Q: What is the target, and where does the binder sit?

A: It is an HPt domain-containing protein from diatoms (Bacillariophyta), possibly just one domain of it. A nanobody is modelled against its N-terminal strand, the start of the next helix and its C-terminal helix. All structures and outcomes here come from computation, not experiment.

Q: The target sequence is: MSTQVIDWDEAMQQCGEDEEFLRELLGDLRDETNTQMAKMEEVIRNPTGSPFVELHRAAHVIKGAASNLMCSQLRDTALALESAATSAANAPDGATNPAVIDTVKAKFEELKNAVCLYNAHLTSLNV

The starting nanobody, our first template, is: QVQLVESGGGSVQPGGSLRLSCVVSGYTSSTRFLGWFRQVPGKGLEWVSGIRWKSGTTYYADSVKGRFTISQDNAKNTVYLQMNSLKPEDTAMYYCAALVYDEVPRGLYFYWGKGTQVTVSS

Folding the sequences together gives this model.
Amino acid sequence: MSTQVIDWDEAMQQCGEDEEFLRELLGDLRDETNTQMAKMEEVIRNPTGSPFVELHRAAHVIKGAASNLMCSQLRDTALALESAATSAANAPDGATNPAVIDTVKAKFEELKNAVCLYNAHLTSLNV
Amino acid sequence: QVQLVESGGGSVQPGGSLRLSCVVSGYTSSTRFLGWFRQVPGKGLEWVSGIRWKSGTTYYADSVKGRFTISQDNAKNTVYLQMNSLKPEDTAMYYCAALVYDEVPRGLYFYWGKGTQVTVSS
């Protein structure tokens, strides 16, 4: 069983074969992702206003950045959370429906796992 | 393809020690990093420790620094995690994983073992 972290050759191609530039961008993605994860943790712990809209926005940021760097697991788990949050925001009683809430939390946990693997892989690169 | 088999899990009292082993087979020169992750049922995956295969450079999560030591024995294709001063919070399924550059499709992939259970309780 395996989990792809990044299409390295394509990411290098997109960076003009400049590994130092790619390494900078990978660090930037880590920093942005950690920022958005912290926002989502706070929203989940202390929901005020429109929590599903806030989760959608944070996931959208991660999805876009991960797509630009060929990090398919991070992109796909962020997309899944983004989609679940949008559906929850549109559901008639989504804020109080346990099945809807559980689905969103499950997608958030999948994204957290992807972030864990992404960060571990950067450690292997000394980024 | 790379295969990983963990062993050495078990039950221990707080303050005790365990040593986990991960035997790597099918290894290629494209393996960059081996490490340990852990997961409590119903919680997310947590990175614990890693070692760069070629250089031997070691890394640790803050929650285990000073208590856990990762090492390798290249002659046996084995990575170890020595766990000392164990706490109830260390109870989890522990997974060995290898970060490998694979060509089909191209990329960096983590390959996973099946896990070994560590339980720390009175």
């Amino acid at each position: 069983m395996s989990t792809q972290v990044i299409d390295w050759d394509e990411a290098m191609q997109q960076c003009g074969e400049d590994e130092e530039f790619l390494r900078e961008l990978l660090g930037d993605l880590r920093d942005e992702t950690n920022t958005q994860m912290a926002k989502m943790e706070e929203v989940i712990r202390n929901p005020t206003g429109s929590p599903f809209v806030e989760l959608h926005r944070a996931a959208h940021v991660i999805k876009g950045a991960a797509s630009n760097l060929m990090c398919s697991q991070l992109r796909d788990t962020a997309l899944a959370l983004e989609s679940a949050a949008t559906s929850a925001a549109n559901a008639p009683d989504g804020a109080t429906n346990p099945a809807v809430i559980d689905t969103v939390k499950a997608k958030f946990e999948e994204l957290k796992n992807a972030v864990c693997l992404y960060n571990a892989h950067l450690t292997s690169l000394n980024v | 393809q790379v295969q990983l088999v963990e062993s050495g899990g078990g039950s221990v009292q707080p303050g005790g020690s365990l040593r986990l082993s991960c035997v790597v087979s099918g290894y290629t020169s494209s393996t960059r990093f081996l490490g340990w992750f852990r997961q409590v049922p119903g919680k997310g995956l947590e990175w614990v420790s890693g070692i760069r295969w070629k250089s031997g450079t070691t890394y640790y999560a803050d929650s285990v620094k000073g208590r856990f030591t990762i090492s390798q024995d290249n002659a046996k294709n084995t990575v170890y995690l020595q766990m000392n001063s164990l706490k109830p919070e260390d109870t989890a399924m522990y997974y060995c994983a290898a970060l490998v550059y694979d060509e089909v499709p191209r990329g960096l992939y983590f390959y996973w073992g099946k896990g070994t259970q560590v339980t720390v309780s009175s």

Numbering runs sequentially along each chain, with no antibody scheme. What happens with Arg106 to Ile, Gly107 to Asn and Tyr109 to Ser, in the nanobody's CDR3?

A: The modelled interaction gets much weaker, and no reliable pose remains. In the template, Arg106 forms salt bridges with target Asp7 and Asp9, Gly107 grazes the strand, and Tyr109 lies along target Ser2 to Gln4. Losing both a charge and a ring may explain it.

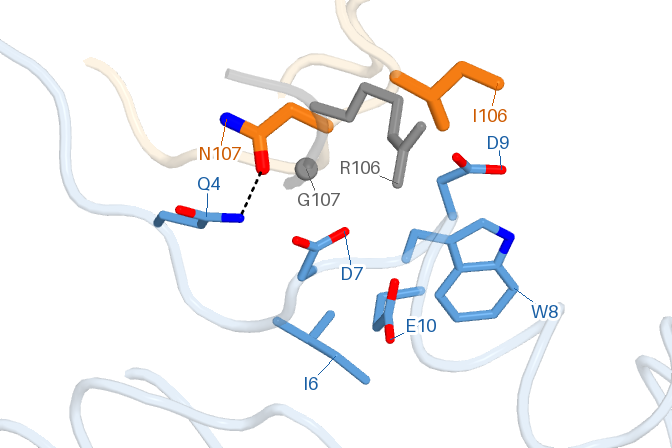
Arg106 to Ile and Gly107 to Asn near target Gln4 and Ile6 to Glu10, with old side chains gray, new ones orange and target residues blue. The close-ups each come from a single predicted structure, whose polar contacts are dashed; the description keeps to bonds found in a majority of the models.

Q: What about Leu108 to Thr, in CDR3?

A: It is predicted to be deleterious. Leu108 pairs its backbone with target Val5 and Ile6 and rests against Ile6. Thr offers less hydrophobic surface, but the mutant's pose is too uncertain to confirm that reason.

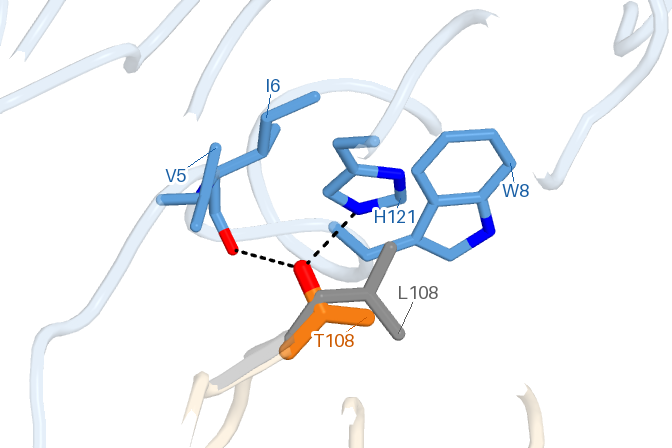
Leu108 to Thr beside target Val5, Ile6, Trp8 and His121.

Q: And Phe110 to Tyr, in the same loop?

A: This mutant is far less likely to bind, by the model. Phe110 sits against target Val5, Leu117 and His121, between strand and helix. An added hydroxyl may be hard to accommodate in this template, which no longer docks convincingly.

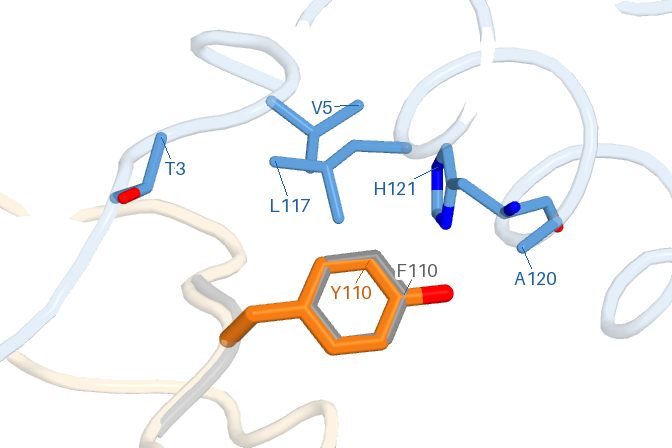
Phe110 to Tyr among target Thr3, Val5, Leu117, Ala120 and His121.

Q: How do Arg32 to Trp in CDR1, Tyr59 to Phe in CDR2 and Tyr109 to Asp fare?

A: Together they are predicted to be strongly deleterious, leaving the pose unresolved. Arg32 only brushes target Leu125, but Tyr59 hydrogen-bonds to target Asn126 and Tyr109 to Gln4. Removing both tyrosine hydroxyls, along with one ring, is a plausible cost.

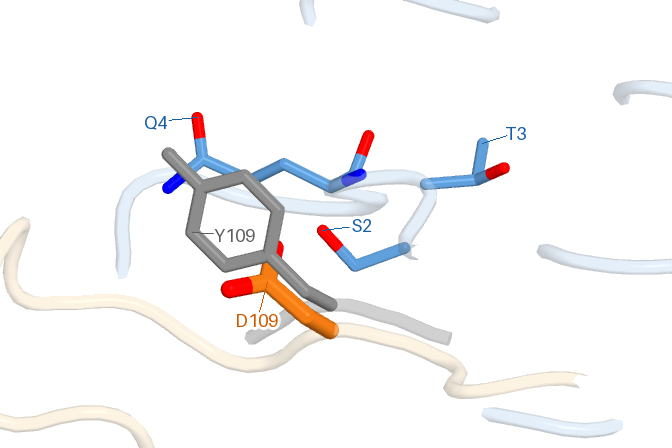
Tyr109 to Asp beside target Ser2, Thr3 and Gln4.

Q: What of Phe33 to Trp in CDR1, with Tyr101 to Ser and Leu108 to Thr in CDR3?

A: The modelled interaction weakens sharply, with no dependable placement. Phe33 rests on target Thr123 and Ser124, where Trp may be too bulky, and Ser may not reach Tyr101's partner, target Asp9. Thr108 is already unfavorable alone in this template.

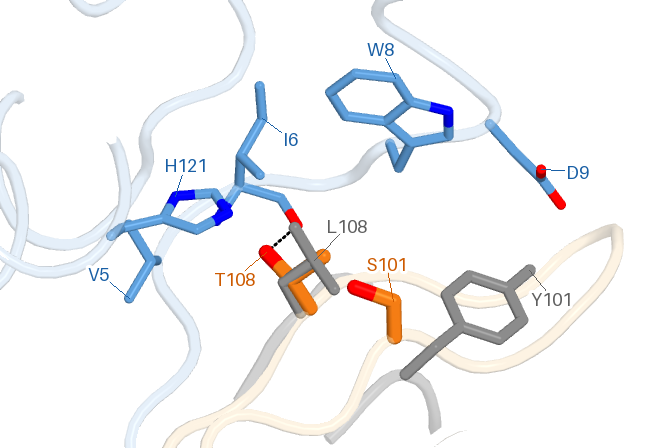
Leu108 to Thr and Tyr101 to Ser near target Val5, Ile6, Trp8, Asp9 and His121.

Q: Take Arg32 to Tyr, Arg52 to Lys in CDR2, and Phe110 to Tyr.

A: By the model, binding becomes much less likely, and the pose is uncertain. Arg52's hydrogen bond to target Asn126 is at stake, but Tyr110 alone causes a large drop here, so little can be said of the other changes.

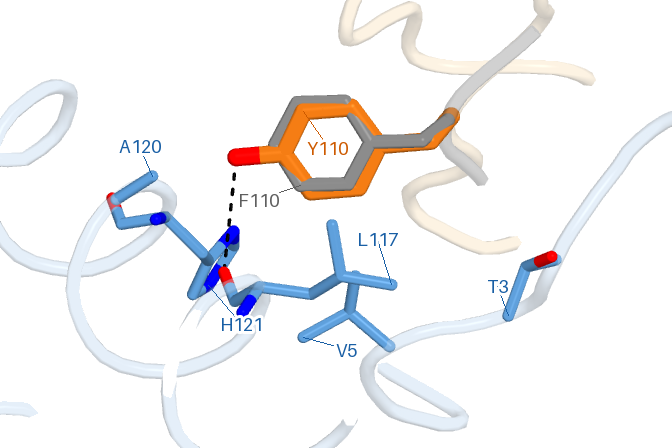
Phe110 to Tyr near target Thr3, Val5, Leu117, Ala120 and His121.

Q: What does Leu99 to Ser do, in CDR3?

A: It is predicted to be highly deleterious. Leu99 presses against target His121, and small, polar Ser probably leaves that ring uncovered. No trustworthy pose emerges.

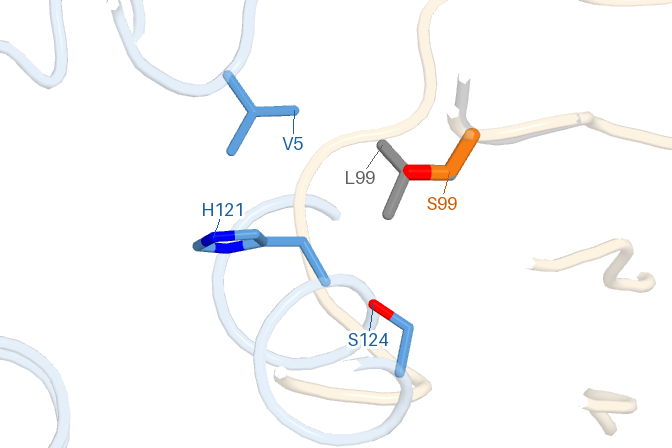
Leu99 to Ser, laid onto the template's pose, near target Val5, His121 and Ser124.

Q: And Leu99 to Val?

A: The modelled interaction again gets much weaker, without a settled pose. Val is hydrophobic but shorter and branched nearer the backbone, suggesting that contact with target His121 needs Leu's reach and shape.

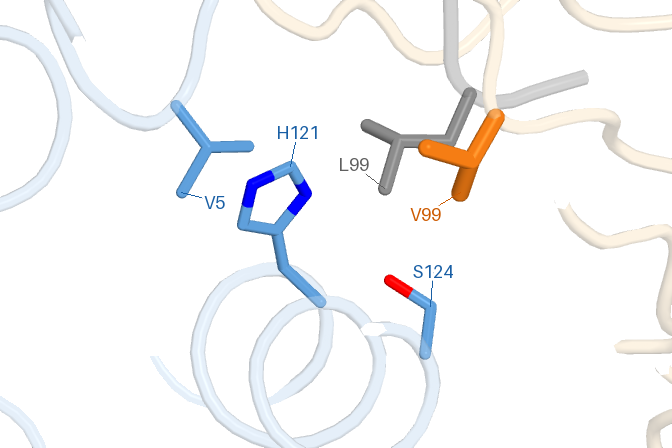
Leu99 to Val near target Val5, His121 and Ser124.

Q: What about Val100 to Thr, Leu108 to Thr and Tyr111 to Phe, all in CDR3?

A: This mutant is more likely to bind, by the model, and becomes the template. Thr108 keeps the backbone pairing, adds hydrogen bonds to target His121 and the Ile6 backbone, and touches Trp8. Position 100 makes no lasting contact, Phe111 stays on target Ser2, and Tyr101 shifts from target Asp9 to Trp8. Since Thr108 alone is unfavorable, its new bonds seem to depend on one or both companion changes.

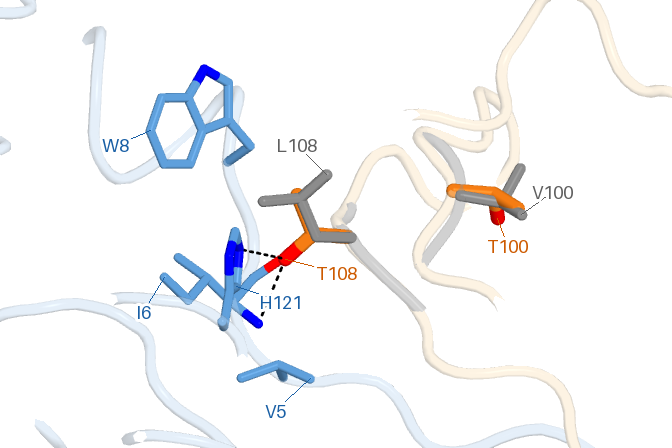
Leu108 to Thr and Val100 to Thr, with target Val5, Ile6, Trp8 and His121.

Q: How about Phe33 to Tyr, Leu99 to Asn, Tyr101 to Phe and, also in CDR3, Pro105 to Ala?

A: The set is predicted to be very deleterious and gives no clear pose. Phe33 and Tyr101 touch target Ser124 and Trp8, while Pro105 has no regular partner. Polar Asn replacing Leu against target His121 is a reasonable suspect, though not isolated.

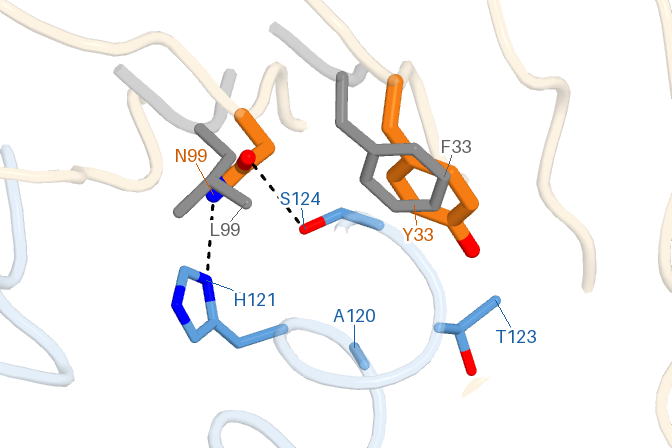
Leu99 to Asn and Phe33 to Tyr near target Ala120, His121, Thr123 and Ser124.

Q: And Thr100 to Val, Pro105 to Leu, Thr108 to Leu and Phe111 to Tyr?

A: Binding is far less likely, by the model, and the placement is unreliable. This amounts to the starting nanobody with Leu105. Leu108 cannot make Thr's side-chain hydrogen bonds, and replacing Pro may loosen the loop.

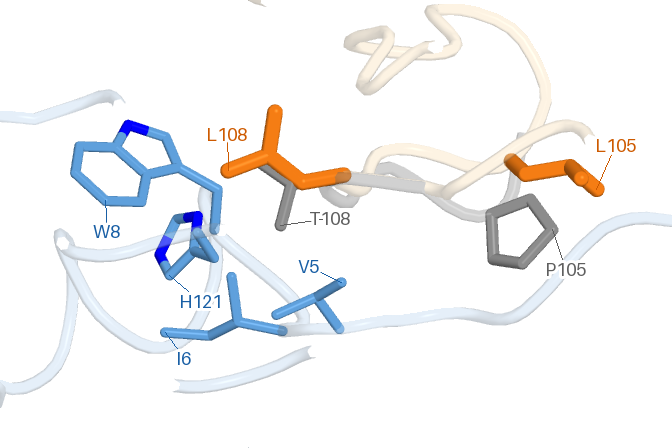
Thr108 to Leu and Pro105 to Leu, with target Val5, Ile6, Trp8 and His121.

Q: What follows from Arg106 to Phe, Phe110 to Trp and Phe111 to His?

A: The modelled interaction gets considerably weaker. Phe106 bonds to target Gln4 through its backbone but forfeits the Asp9 salt bridge. Trp110 gains a hydrogen bond to the target's Leu117 backbone yet loses His121. His111 still meets target Ser2, while Tyr101 leaves Trp8. The losses apparently outweigh the new bonds.

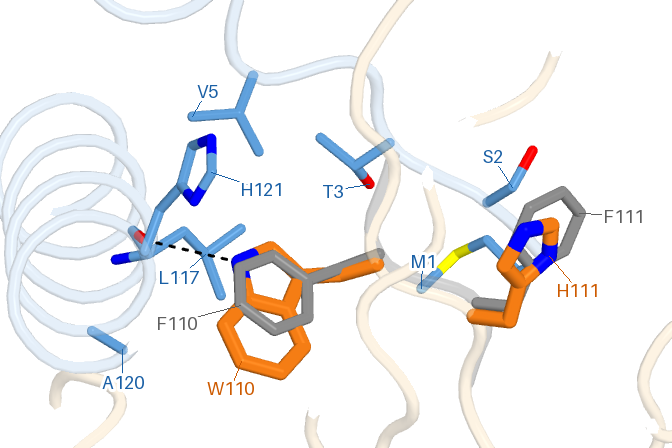
Phe110 to Trp and Phe111 to His near target Met1 to Thr3, Val5, Leu117, Ala120 and His121.

Q: Consider Leu99 to Met, Arg106 to Ile and Tyr109 to Trp.

A: They are predicted to be strongly deleterious, with no credible pose. Ile cannot pair with the charge of target Asp9, and the other changes reshape contacts with target His121, Thr3 and Gln4. Any could contribute.

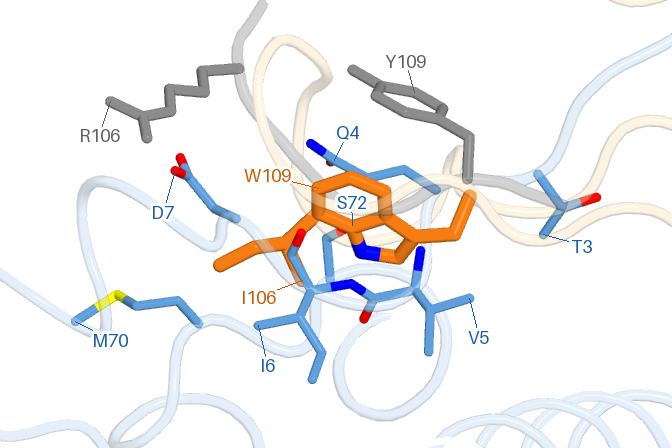
Tyr109 to Trp and Arg106 to Ile, laid onto the template's pose, with target Thr3 to Asp7, Met70 and Ser72.

Q: What about Arg52 to Lys, with Glu103 to Ser and Pro105 to Asn in CDR3?

A: The modelled interaction gets stronger, and all three carry forward. Lys52 keeps the hydrogen bond that Arg makes in this template to the target's Ser124 backbone, and also nestles against that residue. Ser103 stays clear, Asn105 skims target Gln4, and Tyr101 regains target Asp9. Removing a negative charge from a loop facing acidic residues may help, but the credit cannot be divided.

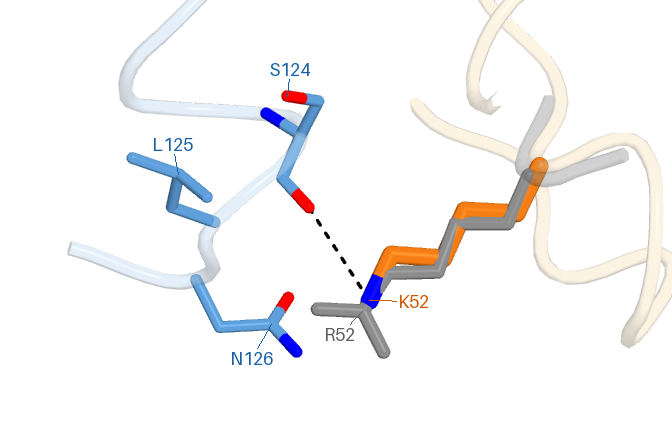
Arg52 to Lys beside target Ser124, Leu125 and Asn126.

Q: And Phe110 to Tyr on this template?

A: Here it is predicted to be beneficial, and it is kept. The ring still meets target Val5 and Leu117, and the hydroxyl bonds to the backbone at Leu117 and His121. Arg106 gains a salt bridge with target Asp7. In exchange, position 110 loses target Thr3 and Ala120, and framework Trp112 loses its bonds to target Met1 and Thr3. Given the opposite outcome in the starting nanobody, the intervening changes presumably position the hydroxyl better.

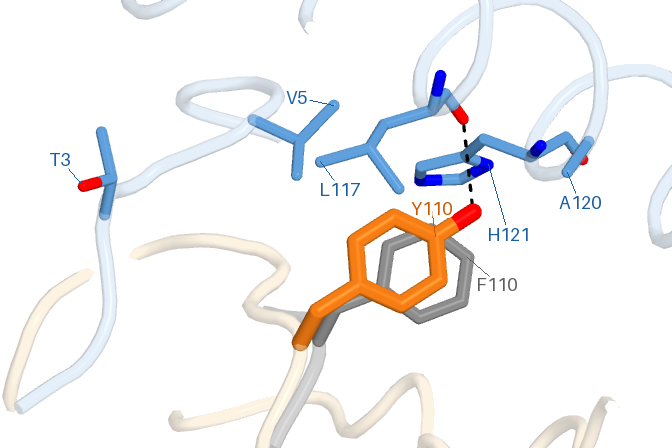
Phe110 to Tyr with target Thr3, Val5, Leu117, Ala120 and His121.

Q: How do Lys52 to Tyr, Leu99 to Phe, Thr108 to Asp and Tyr110 to Ser fare?

A: The mutant is much less likely to bind, by the model, and its pose is doubtful. Lys52's bond to target Ser124 is at risk, and all three other positions contact target His121. Ser removes a ring and Asp brings a charge into close quarters, both probably costly.

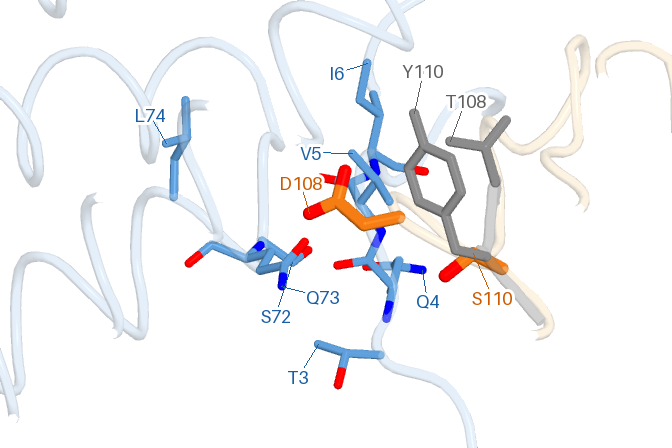
Thr108 to Asp and Tyr110 to Ser, laid onto the template's pose, with target Thr3 to Ile6 and Ser72 to Leu74.

Q: What of Ser29 to Asp, Thr31 to Ile and Arg32 to Glu in CDR1, plus Val104 to Thr in CDR3?

A: The modelled interaction strengthens, making this the template. None of these positions steadily touches the target, before or after. Tyr59 gains some contact with target Asn126, but the contacts do not really explain the result.

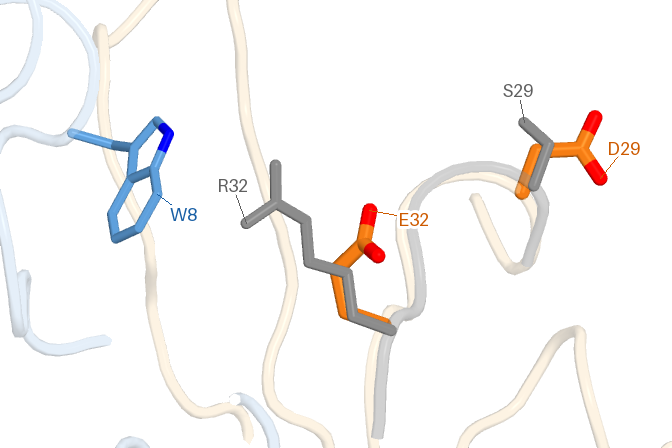
Arg32 to Glu and Ser29 to Asp, with target Trp8.

Q: And Leu99 to Tyr, Arg106 to Lys and Tyr109 to Thr?

A: These are predicted to be markedly deleterious. Tyr99 still meets target His121, but Lys106 loses Arg's salt bridges, now with target Asp7 and Glu10, and its backbone pairing with Trp8. Thr109 retains only target Ser2. Thr108 and Tyr110 each lose a hydrogen bond, and Tyr59 its added contact, although Tyr110 regains target Thr3. Positive charge alone may not replace Arg's reach and forked tip.

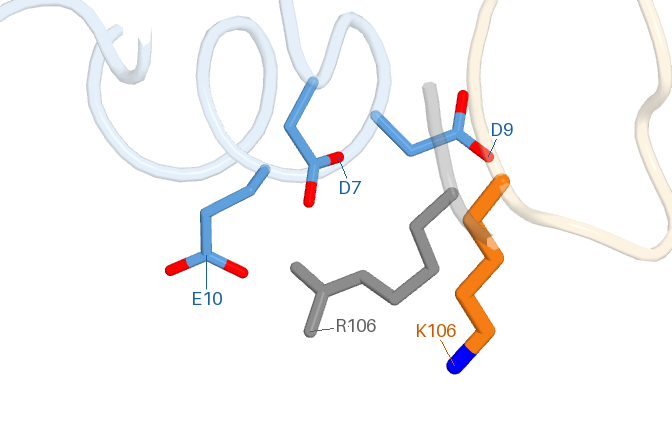
Arg106 to Lys near target Asp7, Asp9 and Glu10.

Q: Which design is best overall?

A: The template that acquires Asp29, Ile31, Glu32 and Thr104. It also carries Lys52, Thr100, Ser103, Asn105, Thr108, Tyr110 and Phe111. By the model, it is far more likely to bind than the start, and its interface is confidently predicted.

Its sequence is: QVQLVESGGGSVQPGGSLRLSCVVSGYTDSIEFLGWFRQVPGKGLEWVSGIKWKSGTTYYADSVKGRFTISQDNAKNTVYLQMNSLKPEDTAMYYCAALTYDSTNRGTYYFWGKGTQVTVSS

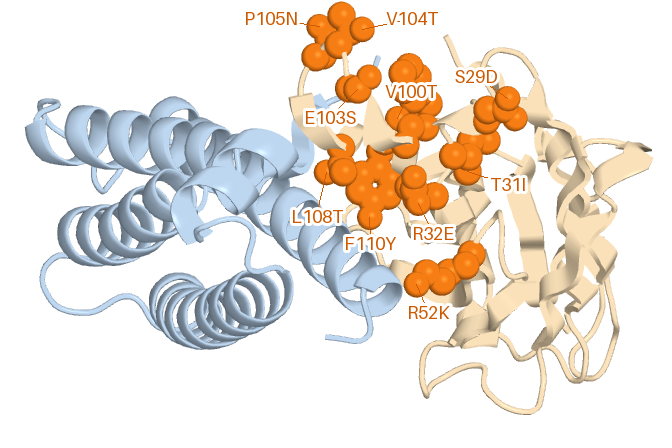
The whole final complex, target pale blue and nanobody pale orange, with side chains that differ from the start as orange spheres.

Q: What does this target want from a binder?

A: The predictions favor a CDR3 that pairs its backbone with the target's strand while covering the C-terminal helix. They favor Leu99 against target His121, Arg106 facing the acidic patch of Asp7, Asp9 and Glu10, Tyr101 by Trp8 and Asp9, and Tyr109 along Ser2 to Gln4. Thr108 and Tyr110 add hydrogen bonds around target His121, but are favored only alongside other changes.

On the helix, the nanobody's unchanged framework residues Phe37, Leu45, Trp47 and Trp112 supply hydrophobic cover from target Asn113 to Thr123. Phe33, Lys52 and Tyr59 meet the target's end, the latter two with hydrogen bonds.

The predictions argue against shrinking Leu99 and, less directly because those changes come in groups, against replacing Arg106 or Tyr109. They also warn against judging a side chain apart from its template, since the same change can be deleterious in one and beneficial in another.